Designing a minibinder against ribosomal protein S6

A tyrosine on a loop, offering both an aromatic ring and a hydrogen-bonding hydroxyl, marked one end of the site on our target, the 30S ribosomal protein S6 from Anthocerotibacteraceae. From there the site ran across a set of strands, where hydrophobic side chains mixed with arginines, to an acidic tail.

Target sequence: MNLQVLMRRYEAMYILRPTLTEEELEQSVNLFEQTLRSQGVEDLATERRGKRRLAYEIQKNKEGIYIQMTYSATGPINAELERMLRLNESVLRHSIFREGDE

Starting binder, 66 residues: GELAANEAIENKGREQGERVLAKYRAGKVSKERVLEVYRYNPRPTFKHHPKYKAEAEAMIKEIEAQ

In silico complex, binder last:
């Protein structure tokens, strides 16, 4: 079994700066989606949860725009998304979970 | 009601970790899977939860020894 090419189901949850305009928000989410699509992800769905409070401040923000993305990807594809979320100045917080307990 | 955004993310990671660990101890998931969850699964923000970071690292060490 070649683990580098296995398609696995992931959920990326991330929080964007609340000061983004609707255009900037759309551009940011589109960039992350296009990164995944350009590398062949499957069944990508994005849910915008809206601006929500934070239990603790992040970079002096008391709220943030909450996004969830679910998709099927290989490890390298998922690693590229993680890198982009980590480096993007508009992303206050991110985590990516592999779905399923097995 | 909806949780605070960062709280929701942290809860998801913690809950999955707890479920997978319990399944590992029951022989229902592999050692590799439980280690994957504790090593690669996004964890609560460690700078805000240094106790949880230490607990996760200790758990990884314990599992590796089994």
């Amino acid at each position: 079994m070649n683990l580098q090419v296995l398609m696995r189901r992931y959920e990326a949850m991330y929080i964007l700066r609340p000061t983004l305009t609707e255009e900037e928000l759309e551009q940011s989410v589109n960039l992350f989606e296009q990164t995944l699509r350009s590398q062949g992800v499957e069944d990508l769905a994005t849910e915008r949860r809206g601006k929500r409070r934070l239990a603790y401040e992040i970079q002096k923000n008391k709220e943030g725009i909450y996004i969830q993305m679910t998709y099927s990807a290989t490890g390298p594809i998922n690693a590229e998304l993680e890198r982009m979320l980590r480096l993007n100045e508009s992303v206050l917080r991110h985590s990516i979970f592999r779905e399923g307990d097995e | 009601g909806e949780l605070a955004a960062n709280e929701a993310i942290e809860n998801k990671g913690r809950e999955q970790g707890e479920r997978v660990l319990a399944k590992y101890r029951a022989g229902k998931v592999s050692k590799e899977r439980v280690l994957e969850v504790y090593r690669y699964n996004p964890r609560p923000t460690f700078k805000h939860h240094p106790k949880y970071k230490a607990e996760a690292e200790a758990m990884i060490k314990e599992i590796e020894a089994q």

That tyrosine was the target's Tyr56. The binder's opening loop lay beside target residues Arg52 to Ala55, its first helix crossed from Tyr56 over Ile15, Met13 and Phe97, and its second helix met the stretch from Arg93 to the tail. Every structure and effect described here came from a computer prediction of the interface, and none was measured. Each mutant was built on, and compared with, the best design up to that point, called the reference.

1. The first mutant combined Glu2→Asp and Gln16→Lys. The binder's Glu2 had formed a salt bridge with target Arg52, while Gln16, in the first helix, had hydrogen-bonded to the backbone of target Arg98 and Gly100. Computed binding went down sharply, and the binder could not be placed reliably. Aspartate has a shorter reach than glutamate, and lysine cannot reproduce an amide's hydrogen bonding, so either mutation may have been responsible.

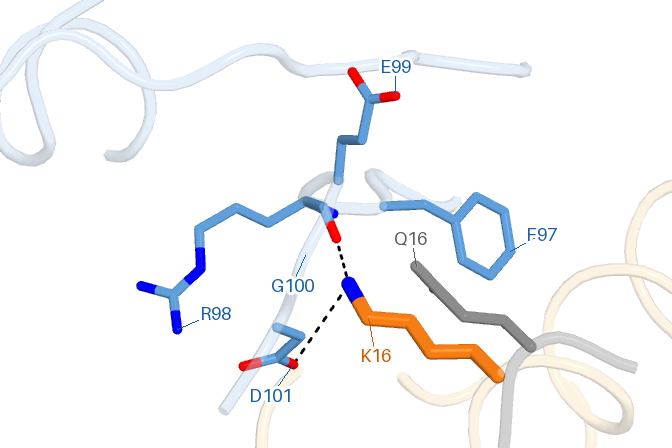
Gln16→Lys near target Arg98 and Gly100, with the old side chain in gray, the new one in orange and target residues in blue. The close-ups each come from a single predicted structure, whose polar contacts are dashed; the text counts only contacts that most of the models share.

2. Next came Ile9→Asp, Lys12→Trp and Arg33→Lys. In the binder's first helix, Ile9 had rested on target Met13, Ile15 and Phe97, and Lys12 had paired with target Glu11. Arg33, in the second helix, had hydrogen-bonded to the target backbone at Arg98, Gly100 and Asp101. This was a far poorer predicted binder, with no dependable arrangement of the complex. Putting a charge against a hydrophobic patch was a plausible cause, though the other mutations could also have contributed.

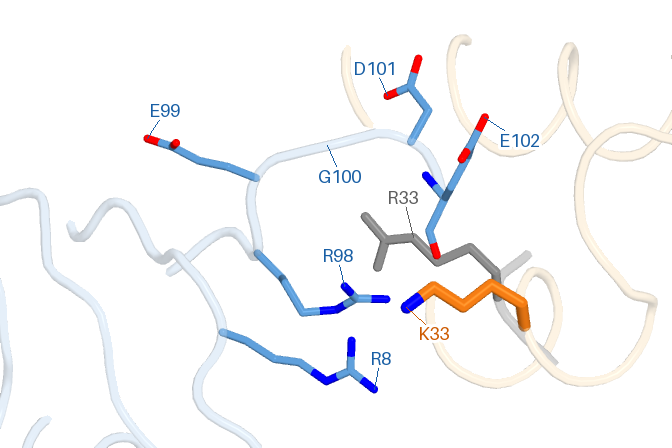
Arg33→Lys beside the target segment from Arg98 to Glu102.

3. Glu2→Ile, Arg33→Leu and Arg43→Val exchanged charged binder residues for hydrophobic ones. Glu2 had paired with target Arg52, Arg33 had held the target's tail, and Arg43 had made a backbone hydrogen bond to target Arg93. The modelled interaction got much weaker, leaving the new contacts uncertain. Leucine's side chain cannot donate the hydrogen bonds that Arg33 supplied, which may explain part of the loss.

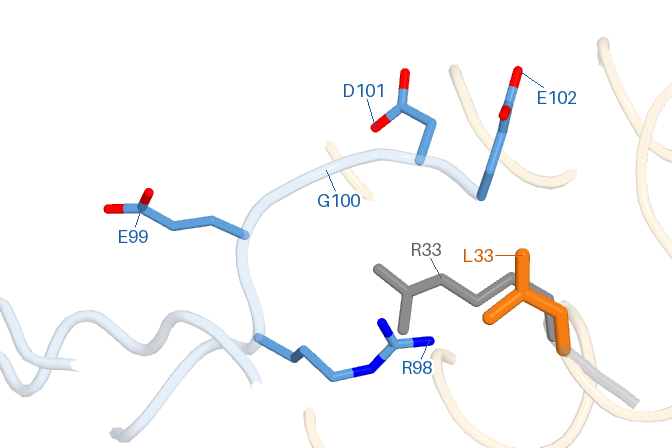
Arg33→Leu with target Arg98, Gly100, Asp101 and Glu102.

4. This mutant carried Lys12→Trp, Pro44→Asp and His48→Lys. Besides its salt bridge, binder Lys12 had lain against target Met13 and Phe97. Pro44 had only grazed target Arg93, and His48, in a loop, had leaned on target Tyr56. Predicted binding was greatly reduced, and no trustworthy complex emerged. Both mutants containing Trp12 had now fared badly, perhaps through its bulk or the lost charge, but neither tested it alone.

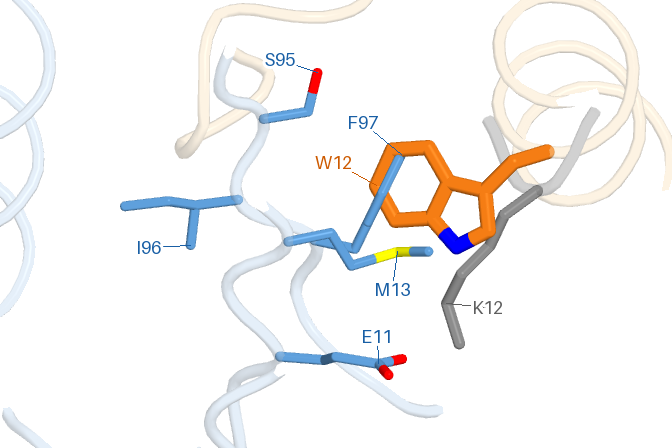
Lys12→Trp among target Glu11, Met13 and Phe97.

5. Leu3→Met in the opening loop was paired with Arg19→Glu in the first helix. Leu3 had made a backbone hydrogen bond to target Arg52, and Arg19 a salt bridge with target Asp101. Computed binding went up, and this mutant became the reference. Met3 kept the backbone bond, while Glu19 had no lasting contact with the target. Elsewhere in the binder, Val29 shifted from target Glu102 to Asp101, Val20 left Asp101, and Gln16 lost its bond to Gly100. These contacts did not explain the gain, but they suggested that the Arg19 salt bridge was dispensable.

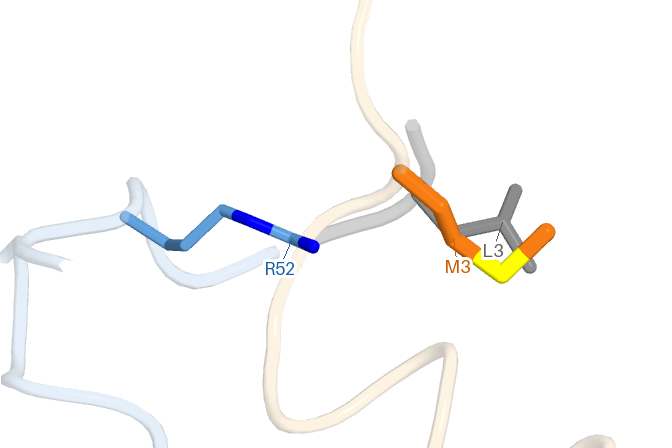
Leu3→Met next to target Arg52.

6. Ala5→Asp and Lys12→Asp added acidic groups to the first helix. Binder Ala5 had nestled against target Ile15 and Tyr66, with a backbone-to-backbone hydrogen bond to Arg53, and Lys12 had still paired with target Glu11. The result was a much poorer predicted binder whose position was unresolved. Asp5 probably suited its snug, nonpolar setting badly, and Asp12 would have faced a like charge in Glu11.

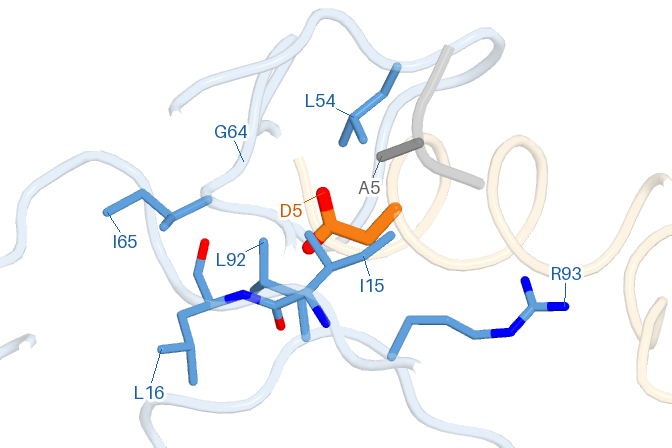
Ala5→Asp shown with target Ile15, Leu54, Ile65 and Arg93.

7. The next mutations were Glu10→Gln and Val29→Leu. In the reference, binder Glu10 had hydrogen-bonded to target Tyr56 and formed a salt bridge with Arg93, while the loop residue Val29 had touched target Asp101. Computed binding fell steeply, without a clear placement for the binder. Glutamine keeps glutamate's shape but drops its charge, so losing the attraction to Arg93 may have mattered, although the larger leucine could not be ruled out.

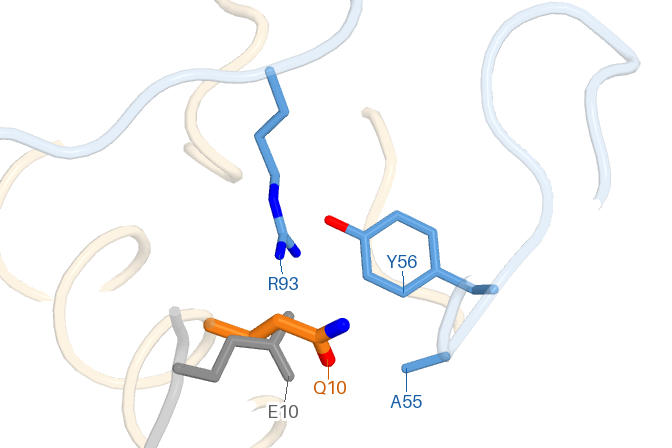
Glu10→Gln alongside target Ala55, Tyr56 and Arg93.

8. Glu2→Lys and His49→Asn both altered binder loops. Glu2 had been salt-bridged to target Arg52, whereas His49 had no persistent partner on the target. Predicted binding was improved, and both mutations passed into the new reference. Lys2 still lay against Arg52 without the salt bridge, and the binder gained packing from Arg33 onto target Arg98 and from Pro44 onto target Arg93. A small adjustment of the second helix may have helped, but neither mutation could be credited separately.

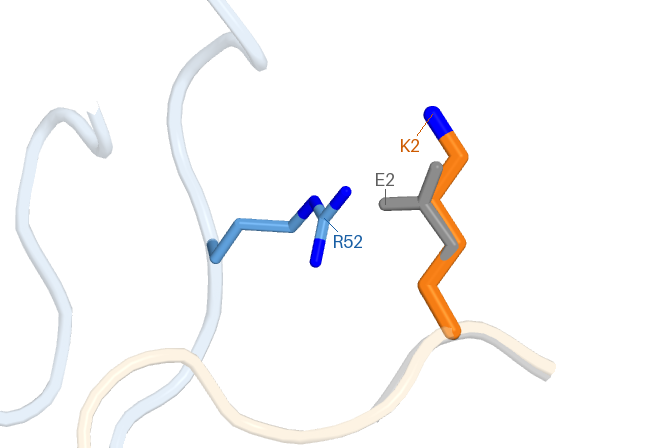
Glu2→Lys beside target Arg52.

9. Gly13→Asn and Tyr40→His changed the first and second helices, respectively. Gly13 had just brushed target Phe97, while Tyr40 had packed against target Ser95 and Ile96 and hydrogen-bonded to the Ile96 backbone. The modelled interaction became far weaker, and its geometry was unreliable. Asparagine may have crowded a spot where glycine fitted, or histidine may have been too short to replace the tyrosine's bond.

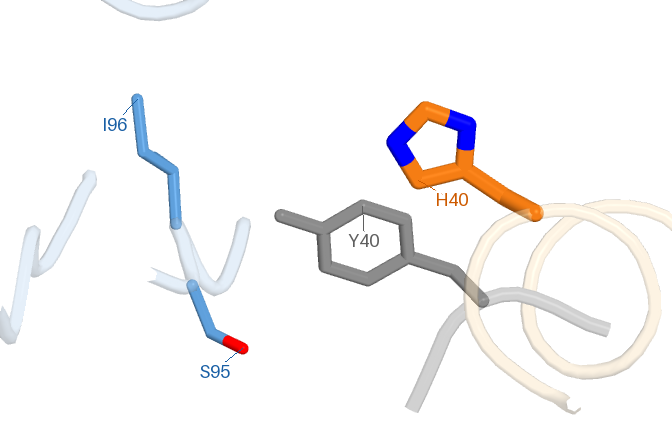
Tyr40→His with target Ser95 and Ile96.

10. Asn6→Asp was tried together with Glu36→Arg. Binder Asn6 had sat against target Leu54 and Tyr56, hydrogen-bonding to the backbone of Ala55 and Tyr56. Glu36, in the second helix, had formed a salt bridge with target Arg98. Predicted binding was strongly reduced, and no new contacts could be read with confidence. Aspartate lacks asparagine's hydrogen-bond donor, and Arg36 would be expected to repel Arg98, so both were plausible causes.

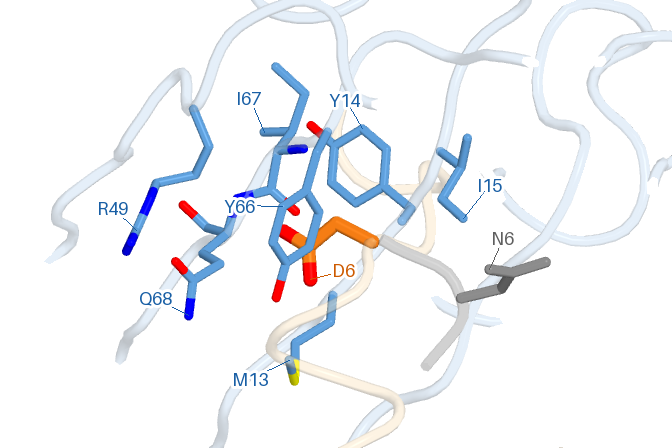
Asn6→Asp shown with target Met13, Ile15 and Tyr66.

11. Lys23→Arg and Arg33→Met both faced the target's tail. Binder Lys23 had paired with target Asp101, and Arg33 had hydrogen-bonded to the backbone of target Arg98 and Gly100. Computed binding dropped a long way, with the complex poorly defined. Since position 23 kept its charge, the loss of Arg33's polar end seemed the likelier reason, though it was not isolated.

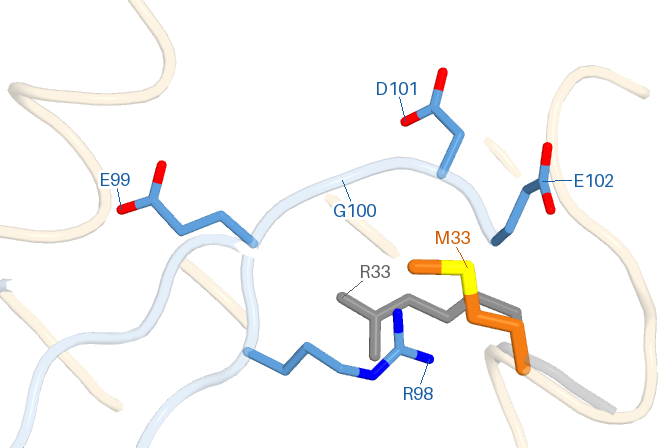
Arg33→Met near target Arg98, Gly100 and Asp101.

12. This mutant brought together Ala5→Val, Arg33→Gln and Tyr40→His. Ala5 had fitted against target Ile15 and Tyr66, while Arg33 and Tyr40 had bonded to the target backbone between Ile96 and Gly100. It was a far poorer predicted binder and had no convincing placement. Valine's branch may have been too bulky at position 5, and the shorter glutamine and histidine may have fallen short of the backbone.

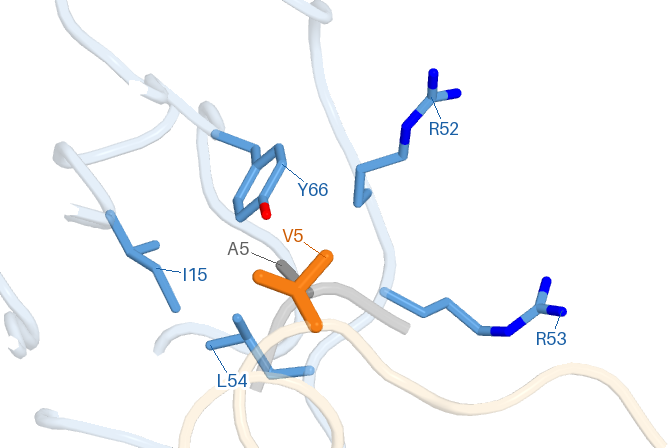
Ala5→Val among target Ile15, Arg53, Leu54 and Tyr66.

13. Ala4→Thr and Ile9→Phe each enlarged a binder side chain. Ala4 had lain along target Arg53, Leu54 and Ala55, and Ile9 had covered target Met13, Ile15 and Phe97. The modelled interaction weakened greatly, and the binder's position became doubtful. Phenylalanine is hydrophobic too, so the trouble may have been size or shape at either position.

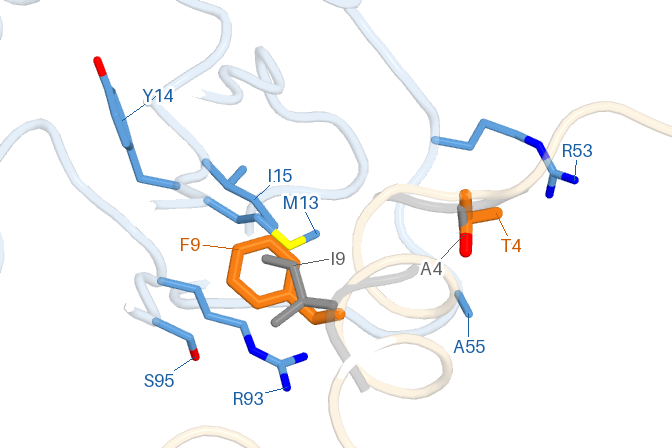
Ile9→Phe and Ala4→Thr with target Met13, Ile15, Arg53 and Ala55.

14. Ile9→Met was combined with Glu36→Arg. Ile9 had occupied the target's hydrophobic patch, and Glu36 had paired with target Arg98. Predicted binding was much reduced, with no reliable structure to inspect. The charge reversal shared with mutant 10 offered a possible explanation, although flexible methionine might also have filled the patch less well than isoleucine.

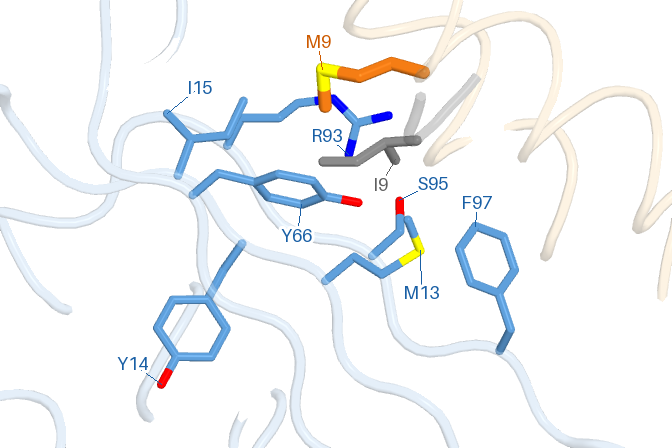
Ile9→Met near target Met13, Ile15 and Phe97.

15. Lys2→Glu restored the starting residue in the opening loop, while Pro42→Ala and Pro44→Ile removed prolines from the second helix. Lys2 had touched target Arg52, Pro44 had touched target Arg93, and Pro42 had by then no stable target contact. The modelled interaction got stronger, making this mutant the reference. Glu2 only skimmed target Arg52 and Arg53, Ala42 made no steady contact, and Ile44 packed against target His94. Binder Thr45 gained a backbone hydrogen bond to target Arg93, Tyr40 gained packing on target Glu82, and Asn6 on target Ala55, while Ile9 and Asn41 lost touch with target Phe97. Replacing the prolines may have let the helix settle better along the strand, but the mutations were not tested separately.

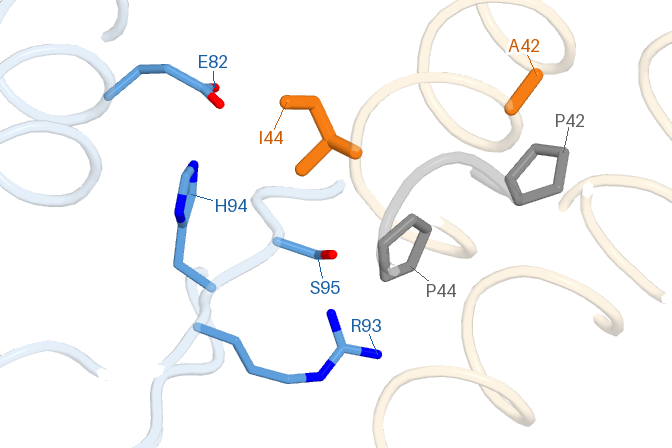
Pro44→Ile and Pro42→Ala with target Glu82, Arg93, His94 and Ser95.

16. Ala5→Ser and Ile9→Val added a hydroxyl at one first-helix position and trimmed a carbon from another. Ala5 had contacted target Ile15 and Tyr66, and Ile9 had rested on target Met13, Ile15 and Arg93. Computed binding went down heavily, and the arrangement of the complex was uncertain. Added polarity or a gap in the packing could have disturbed this hydrophobic part of the interface.

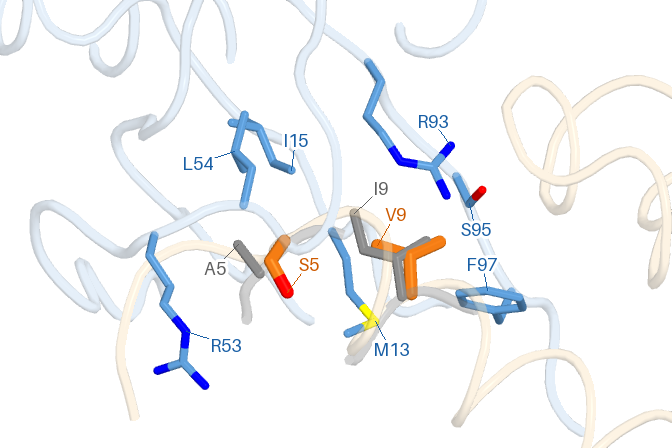
Ile9→Val and Ala5→Ser beside target Met13, Ile15, Arg53 and Arg93.

The best design was mutant 15, a far better predicted binder than the start, with a confidently modelled interface. It carried Leu3→Met, Arg19→Glu, Pro42→Ala, Pro44→Ile and His49→Asn, with position 2 back at glutamate.

Final sequence: GEMAANEAIENKGREQGEEVLAKYRAGKVSKERVLEVYRYNARITFKHNPKYKAEAEAMIKEIEAQ

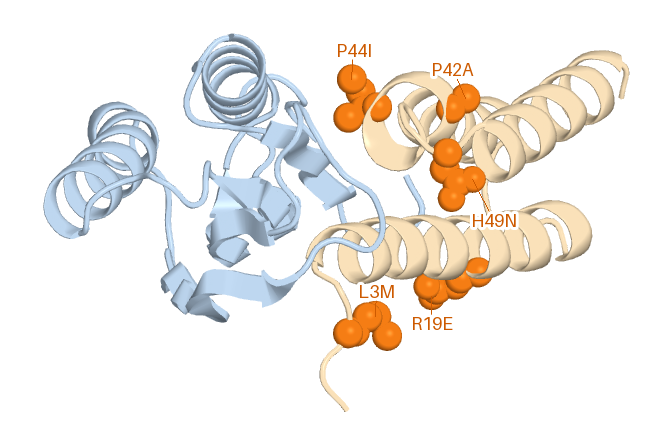
The whole final complex, with the target in pale blue, the binder in pale orange and side chains that differ from the start as orange spheres.

Against this target, the predictions favored a closely fitted hydrophobic center: small alanines at binder positions 4 and 5, and isoleucine at 9 over target Met13 and Ile15. Around it they favored polar side chains with specific partners. These were binder Asn6 for the backbone of the target's Tyr56 loop, Glu10 for target Tyr56 and Arg93, Lys12 for target Glu11, and Glu36 for target Arg98. Binder Gln16, Arg33 and Tyr40 supplied hydrogen bonds to the target backbone from Ile96 to Gly100. Because every mutant carried several mutations, these individual preferences remained inferences.

The predictions disfavored every mutant that replaced binder Ala5, Ile9, Lys12 or Arg33, even conservatively, as well as those that reversed the charge of Glu36 or shortened Tyr40. Gains in predicted binding came at the margins, where the salt bridges from positions 2 and 19 could be given up, and with a second helix carrying alanine and isoleucine in place of prolines at 42 and 44. The favored approach was to preserve the size and chemistry of the central side chains and vary the residues around them.